Biochemist: The target is an ASCH domain-containing protein from Katanobacteria, with this sequence: MPSDSAPKIYVGDGSVLHSQERLEPGVEFAVIVCGESNLQLSESVMLMHSDRGESFLSMVVQRDVYALADIPEEDVKAVGFPDLFRLAESLRHRHPELTWHDKATVLRLFVFEGYWE

The starting minibinder is: FADMNEDELEEEIRALLRILKAIRRTLRIMKRAGLEGTEDYRRLDAVNNGLMMFIQMPYLELRSQRRRRARRNQ

Predicted starting complex, target first:
Amino acid sequence: MPSDSAPKIYVGDGSVLHSQERLEPGVEFAVIVCGESNLQLSESVMLMHSDRGESFLSMVVQRDVYALADIPEEDVKAVGFPDLFRLAESLRHRHPELTWHDKATVLRLFVFEGYWE
Amino acid sequence: FADMNEDELEEEIRALLRILKAIRRTLRIMKRAGLEGTEDYRRLDAVNNGLMMFIQMPYLELRSQRRRRARRNQ
């Protein structure tokens, strides 16, 4: 069960933008990734926090693909930025070629349970 | 679930998560005992998967109620 075959998202290493709240069962966790993610609504996902040796079983409860210019304010704030310009600066630090027309995927994940791996 | 308020939904979701945790603990014990290939394991895993999907229903209603409340407080 799960989790050996479940898709993984790695957090805490700067590779994705994500909620700053502590992961725990019952929390909704936000992630923004560059491009169009192939993760779908209701799909199980393992959130991997390698710095802490923790992993969390979750499920996609929201999936929206936007051009960077169109990311809603609530999603920008959910991943810890006061506005879209600051979010874009953070993304461009790692991906300097990004433009306002490039796609990003907003995922909201409901967390079921945590594990040590 | 539309008939439940936010507090009731939160309580329901916490109760369901406790049940899920117990099921998943049992699956881990069975896996360590080499029972992953058995019909009993497959049946319990199906219950686990169904419960995960079921929890989504009260959670989506809770999300909806929270968003309506937030809009009213703007």

Every structure and binding outcome here comes from prediction rather than measurement.

The first mutation is Q56H, in the binder's second helix. Q56 hydrogen-bonds to target S42 and rests against M59. True or false: the variant is predicted to bind less tightly than the starting design.

Structural biologist: True, predicted binding is weaker. The variant has no reliable bound arrangement, so I can only infer that histidine fits poorly there. The starting sequence remains our working design.

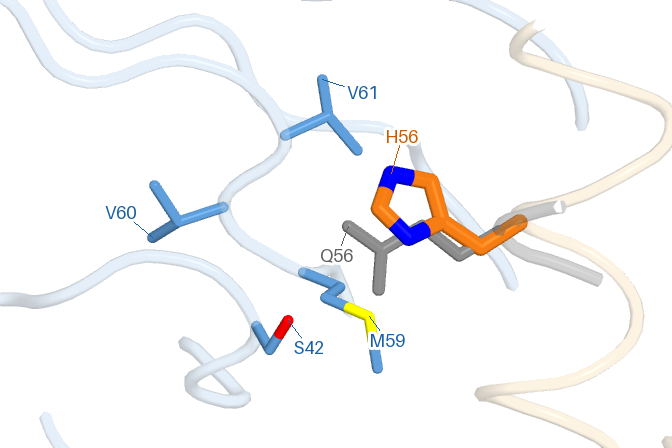
Q56H, with the old side chain in gray, the new one in orange, and target S42, M59, V60 and V61 in blue. These views use one predicted model apiece and draw its polar contacts as dashes; the discussion ignores those that don't recur across predictions.

Biochemist: Binder M53, a turn earlier, lies against target S42 and M59. Might M53R be expected to bind more poorly?

Structural biologist: Yes, far poorer binding is expected, with no dependable pose. A charge beside the target's nonpolar M59 may be more than this version of the interface can tolerate.

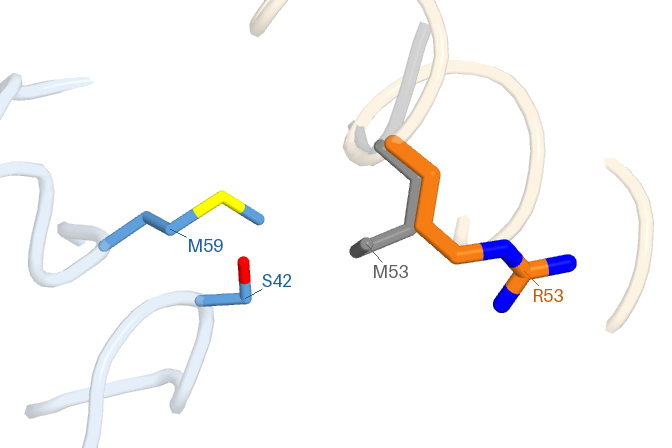
M53R overlaid on the working design's pose, with target S42 and M59.

Biochemist: In the binder's first helix, R24 touches target M1, P2 and L57, forms a salt bridge with E113 and hydrogen-bonds to Y115. Predict the effect of R24W on complex formation.

Structural biologist: Complex formation is predicted to be strongly disfavoured. Tryptophan's contacts are uncertain, but a rigid, neutral ring cannot pair with a negative charge as arginine does, which probably contributes.

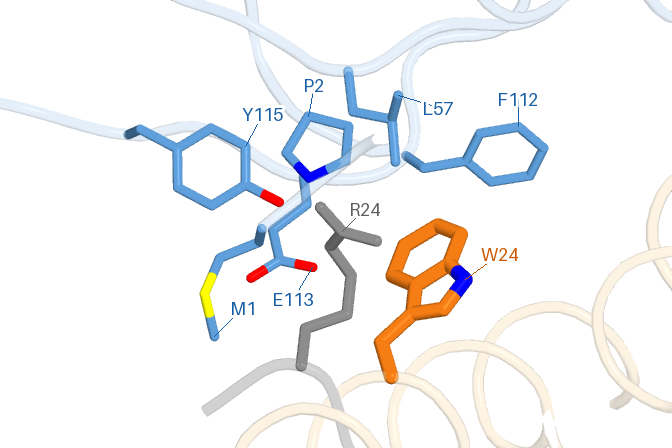
R24W with target M1, P2, L57, F112, E113 and Y115.

Biochemist: Binder K21, on the same helix, only grazes target E113. Does K21R improve or worsen binding?

Structural biologist: It greatly worsens predicted binding, leaving no trustworthy pose. The charge is conserved, and so marginal a contact doesn't explain the loss.

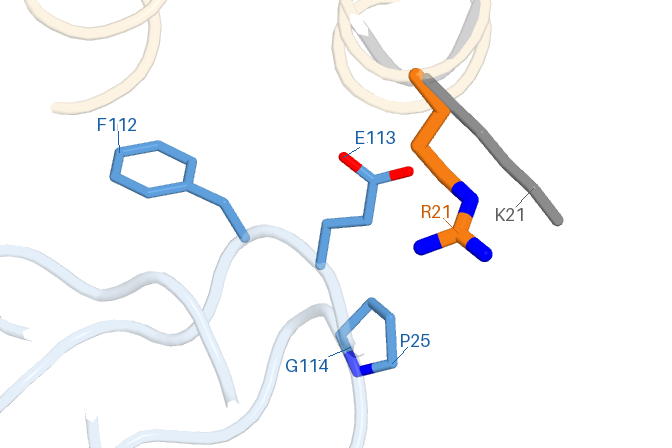
K21R overlaid on the working design's pose, with target P25, F112, E113 and G114.

Biochemist: Next door, binder L20 leans on target F112. Is L20V expected to keep, gain or lose binding?

Structural biologist: It is likely to lose a great deal, and the binder can't be placed with confidence. Valine is shorter and less comfortable in a helix, so it may fail to reach the aromatic ring.

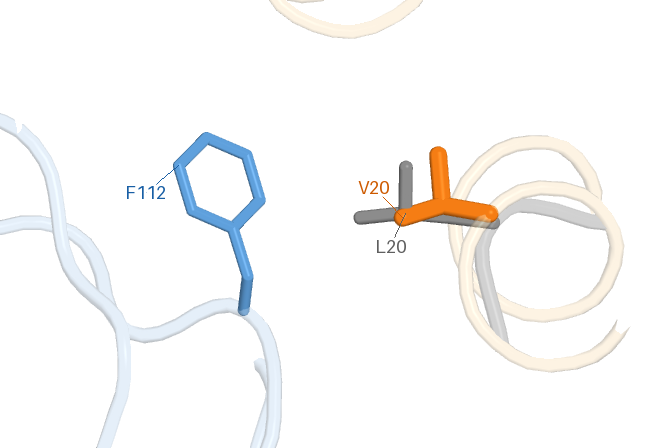
L20V overlaid on the working design's pose, with target F112.

Biochemist: Now K21E, M52A and R63W together. Binder K21 grazes target E113. On the second helix, M52 touches target L57 and F112, while R63 makes a salt bridge with target E28, hydrogen-bonds to Q62 and sits near the similarly charged R108. True or false: predicted binding weakens.

Structural biologist: True, it is modelled to bind less tightly, with no clear pose. Charge repulsion at target E113, reduced packing and the missing salt bridge are all plausible causes, but this variant can't separate them.

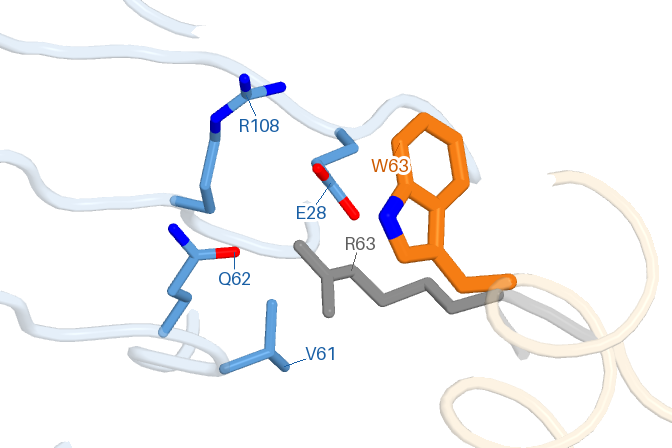
R63W overlaid on the working design's pose, with target E28, V61, Q62 and R108.

Biochemist: Another variant combines L17V, I55V and Q56H. Binder L17 and I55 meet target F110 and F112 from different helices, and Q56 contacts target S42 and M59. Might this bind more poorly?

Structural biologist: Yes, much poorer binding is expected, and the new contacts are unresolved. Q56H is already unfavourable alone, and shortening the side chains over the two phenylalanines probably adds to the damage.

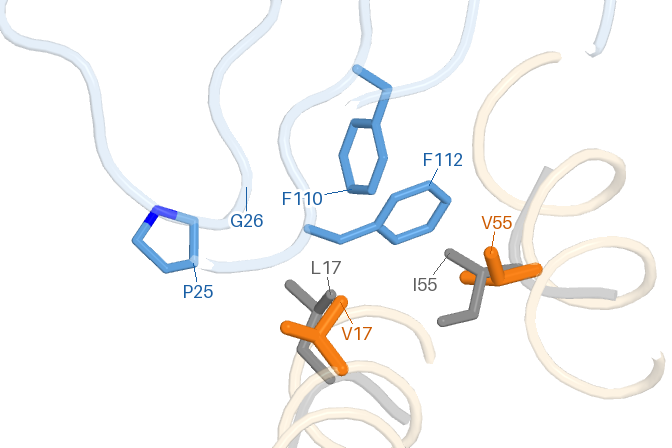
L17V and I55V overlaid on the working design's pose, with target P25, G26, F110 and F112.

Biochemist: Back to binder K21 and its faint contact with target E113. Predict the effect of K21Y on complex formation.

Structural biologist: It is predicted to be heavily disfavoured, without a credible pose. Tyrosine and arginine are both bulkier than lysine, so size may matter, though the contacts don't establish that.

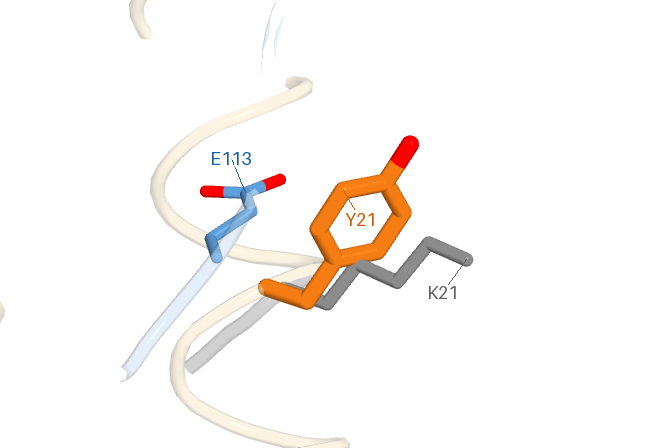
K21Y overlaid on the working design's pose, with target E113.

Biochemist: Binder Q56 still hydrogen-bonds to target S42 and touches M59. Can you tell me whether Q56Y improves or worsens binding?

Structural biologist: It greatly improves predicted binding and becomes the working design. Y56 hydrogen-bonds to the backbone of target S42 and V60, and nestles against both residues, M59 and V61. Its large ring probably fills this site better than glutamine or histidine. Elsewhere, binder Y41 and N49 now touch target M1 and P2, respectively. Binder R63 no longer sits close to target R108, although binder E36 approaches another negative charge, target D4.

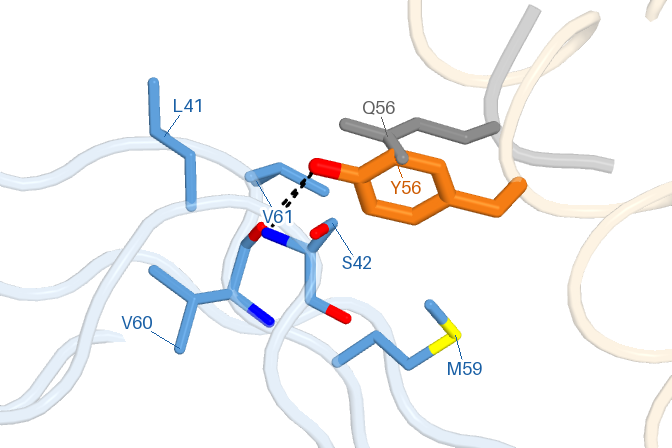
Q56Y with target L41, S42, M59, V60 and V61.

Biochemist: Binder L17 sits against target F110 and F112. Should L17E keep, gain or lose binding?

Structural biologist: A large loss is likely, and no convincing complex emerges. Burying a carboxylate against two phenylalanines would strip away its water without offering a compensating charge.

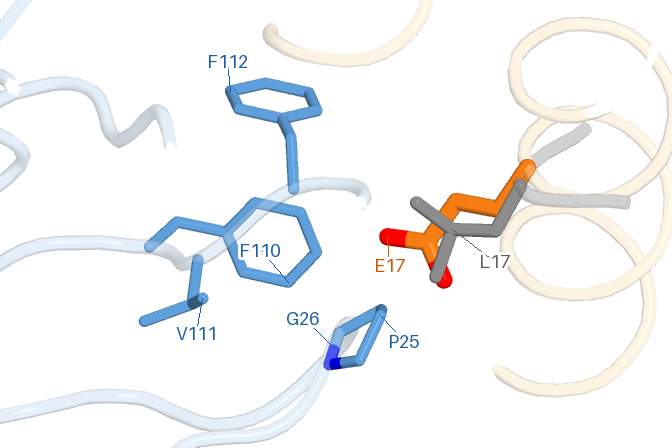
L17E overlaid on the working design's pose, with target P25, G26, F110, V111 and F112.

Biochemist: Binder M52 now contacts target L57, M59 and F112. True or false: M52R is predicted to bind less tightly than the working design.

Structural biologist: False, predicted binding is roughly equal, so the mutation isn't kept. R52 still touches target L57 and F112 and adds a salt bridge with E113. Its long nonpolar stem probably stands in for methionine. Binder L20 and Y56 gain contacts too, but those with target M1 and P2 made by binder Y41 and N49 disappear, so the changes may cancel.

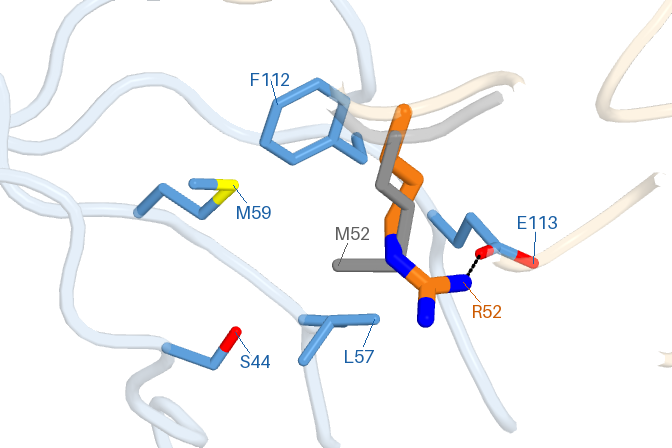
M52R with target S44, L57, M59, F112 and E113.

Biochemist: Consider K21A, K31A and F54Y together. Binder K21 just brushes target E113, while K31 in the first helix and F54 in the second have no consistent target contact. Might this variant bind more poorly?

Structural biologist: No, it is expected to bind better, and all three mutations enter the working design. The new residues engage the target no more than the old ones, and binder N49 loses target P2, so contacts don't explain the gain. Alanine may stabilize the first helix, but no single mutation can take the credit.

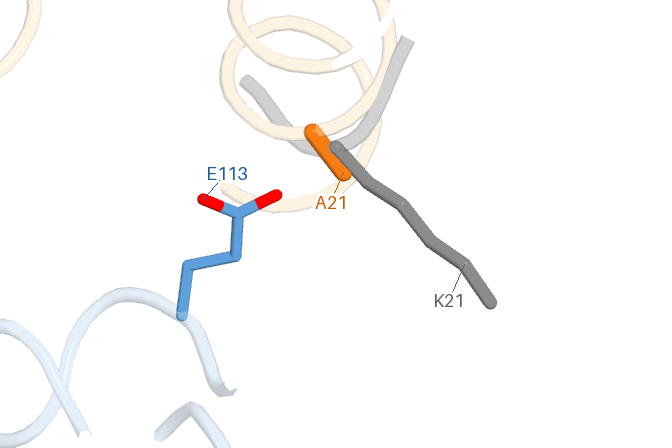
K21A with target E113.

Biochemist: Next come V47I, M53R and Y56F, all in the binder's second helix. V47 has no regular target contact, and M53 touches target M59. Y56 has its backbone hydrogen bonds and its packing against target S42, M59, V60 and V61. Predict the effect on complex formation.

Structural biologist: It is predicted to be essentially unaffected, so the working design stays. F56 loses the hydrogen bonds but lies against target L41, S42, M59 and V61, suggesting that the ring matters more than the hydroxyl, though other contacts shift as well. Neither I47 nor R53 steadily touches the target. M53R, so damaging earlier, may be tolerable once an aromatic ring at 56 anchors the helix.

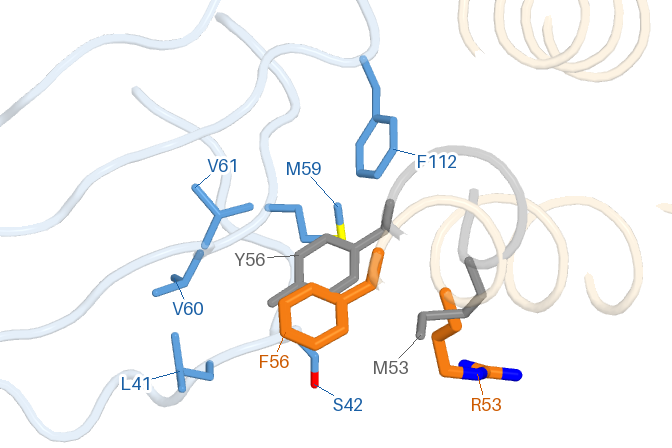
Y56F and M53R with target L41, S42, M59, V60, V61 and F112.

Biochemist: Binder P58, within the second helix, makes no lasting contact with the target. Does P58A improve or worsen binding?

Structural biologist: It improves predicted binding and is carried forward. A58 doesn't engage the target either, and packing actually lessens between binder M53 and target M59, and between binder R63 and target E28. The benefit is probably indirect: proline lacks the backbone NH needed for helical hydrogen bonding, so alanine may steady the stretch bearing binder I55, Y56 and Y59.

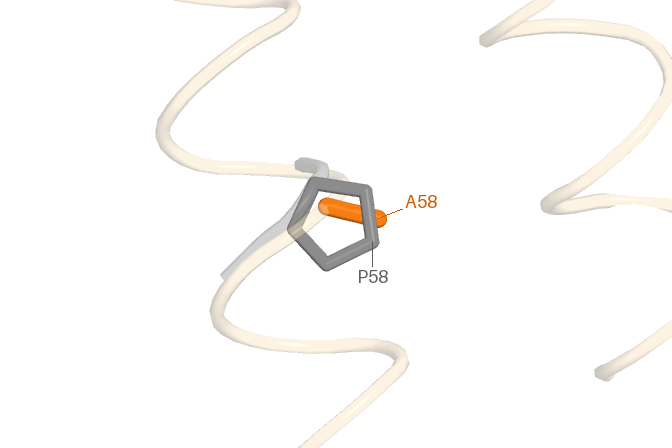
P58A, with no target residue near enough to be drawn.

Biochemist: Binder M53 now only skims target M59. Is M53I expected to keep, gain or lose binding?

Structural biologist: It is likely to keep it, and the working design is unchanged. I53 has no persistent target contact, so this position seems to contribute little in the current design.

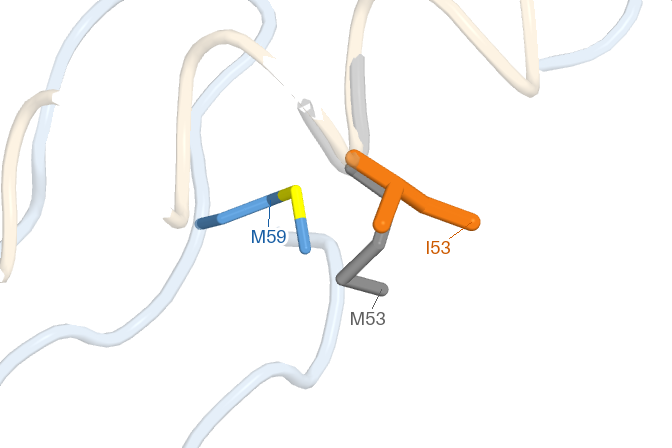
M53I with target M59.

Biochemist: Binder R63 forms a salt bridge with target E28, touches V61 and hydrogen-bonds to Q62, with target R108 nearby again. True or false: R63F is predicted to bind less tightly.

Structural biologist: True, predicted binding is far weaker, so arginine stays. F63 hardly reaches target E28 and Q62, and binder L17 loses its contact with target P25. The salt bridge and hydrogen bond apparently outweigh any repulsion from target R108.

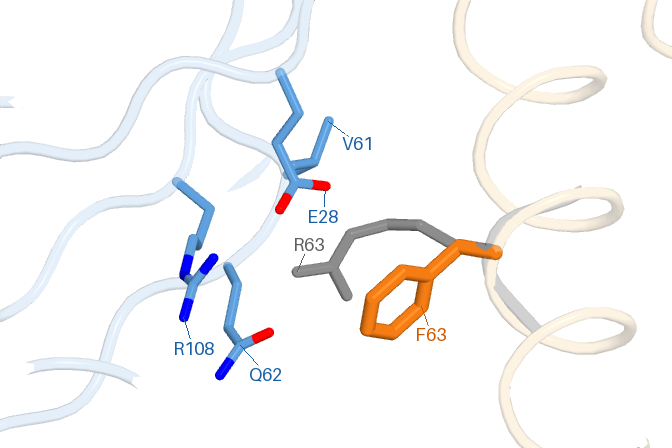
R63F with target E28, V61, Q62 and R108.

Biochemist: Which design is best overall?

Structural biologist: The one carrying K21A, K31A, F54Y, Q56Y and P58A. It is predicted to bind far better than the starting design, with a confidently modelled interface. Its sequence is: FADMNEDELEEEIRALLRILAAIRRTLRIMARAGLEGTEDYRRLDAVNNGLMMYIYMAYLELRSQRRRRARRNQ

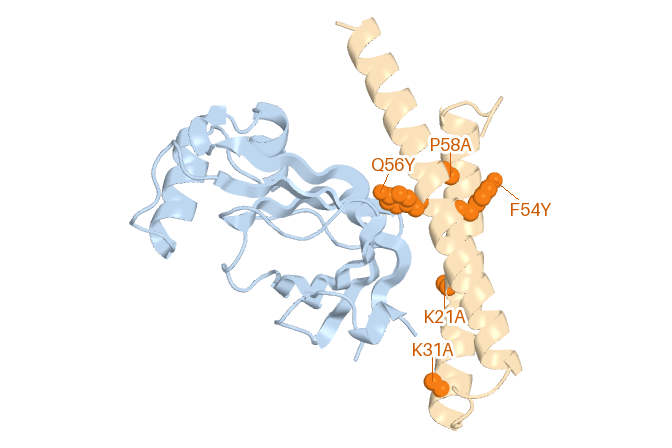
The whole final complex, with the target in pale blue, the binder in pale orange and the side chains that differ from the start as orange spheres.

Biochemist: What does this target want from a binder?

Structural biologist: The predictions favour a hydrophobic centre flanked by salt bridges. Binder L17, L20, M52 and I55 cover the patch around target F110 and F112, and are best kept sizeable and nonpolar, although 52 also accepts arginine. Binder position 56 favours a large aromatic ring against target S42, M59 and V61. Tyrosine there gives the largest predicted gain, and phenylalanine holds up in a combined variant. Binder Y59 and L60 extend the packing over target V61, with Y59 also hydrogen-bonding to target E28.

On the flanks, binder R24 and R28 pair with target E113, and binder R63 with target E28. Away from the contacts, alanine is favoured over proline at binder position 58.

The predictions argue against a negative charge at binder position 17, a shorter side chain at 20, histidine at 56, and aromatic replacements for R24 or R63. Even marginal positions need care: arginine and tyrosine at 21 both fare badly in the starting design, and tolerance of arginine at 53 depends on the rest of the binder.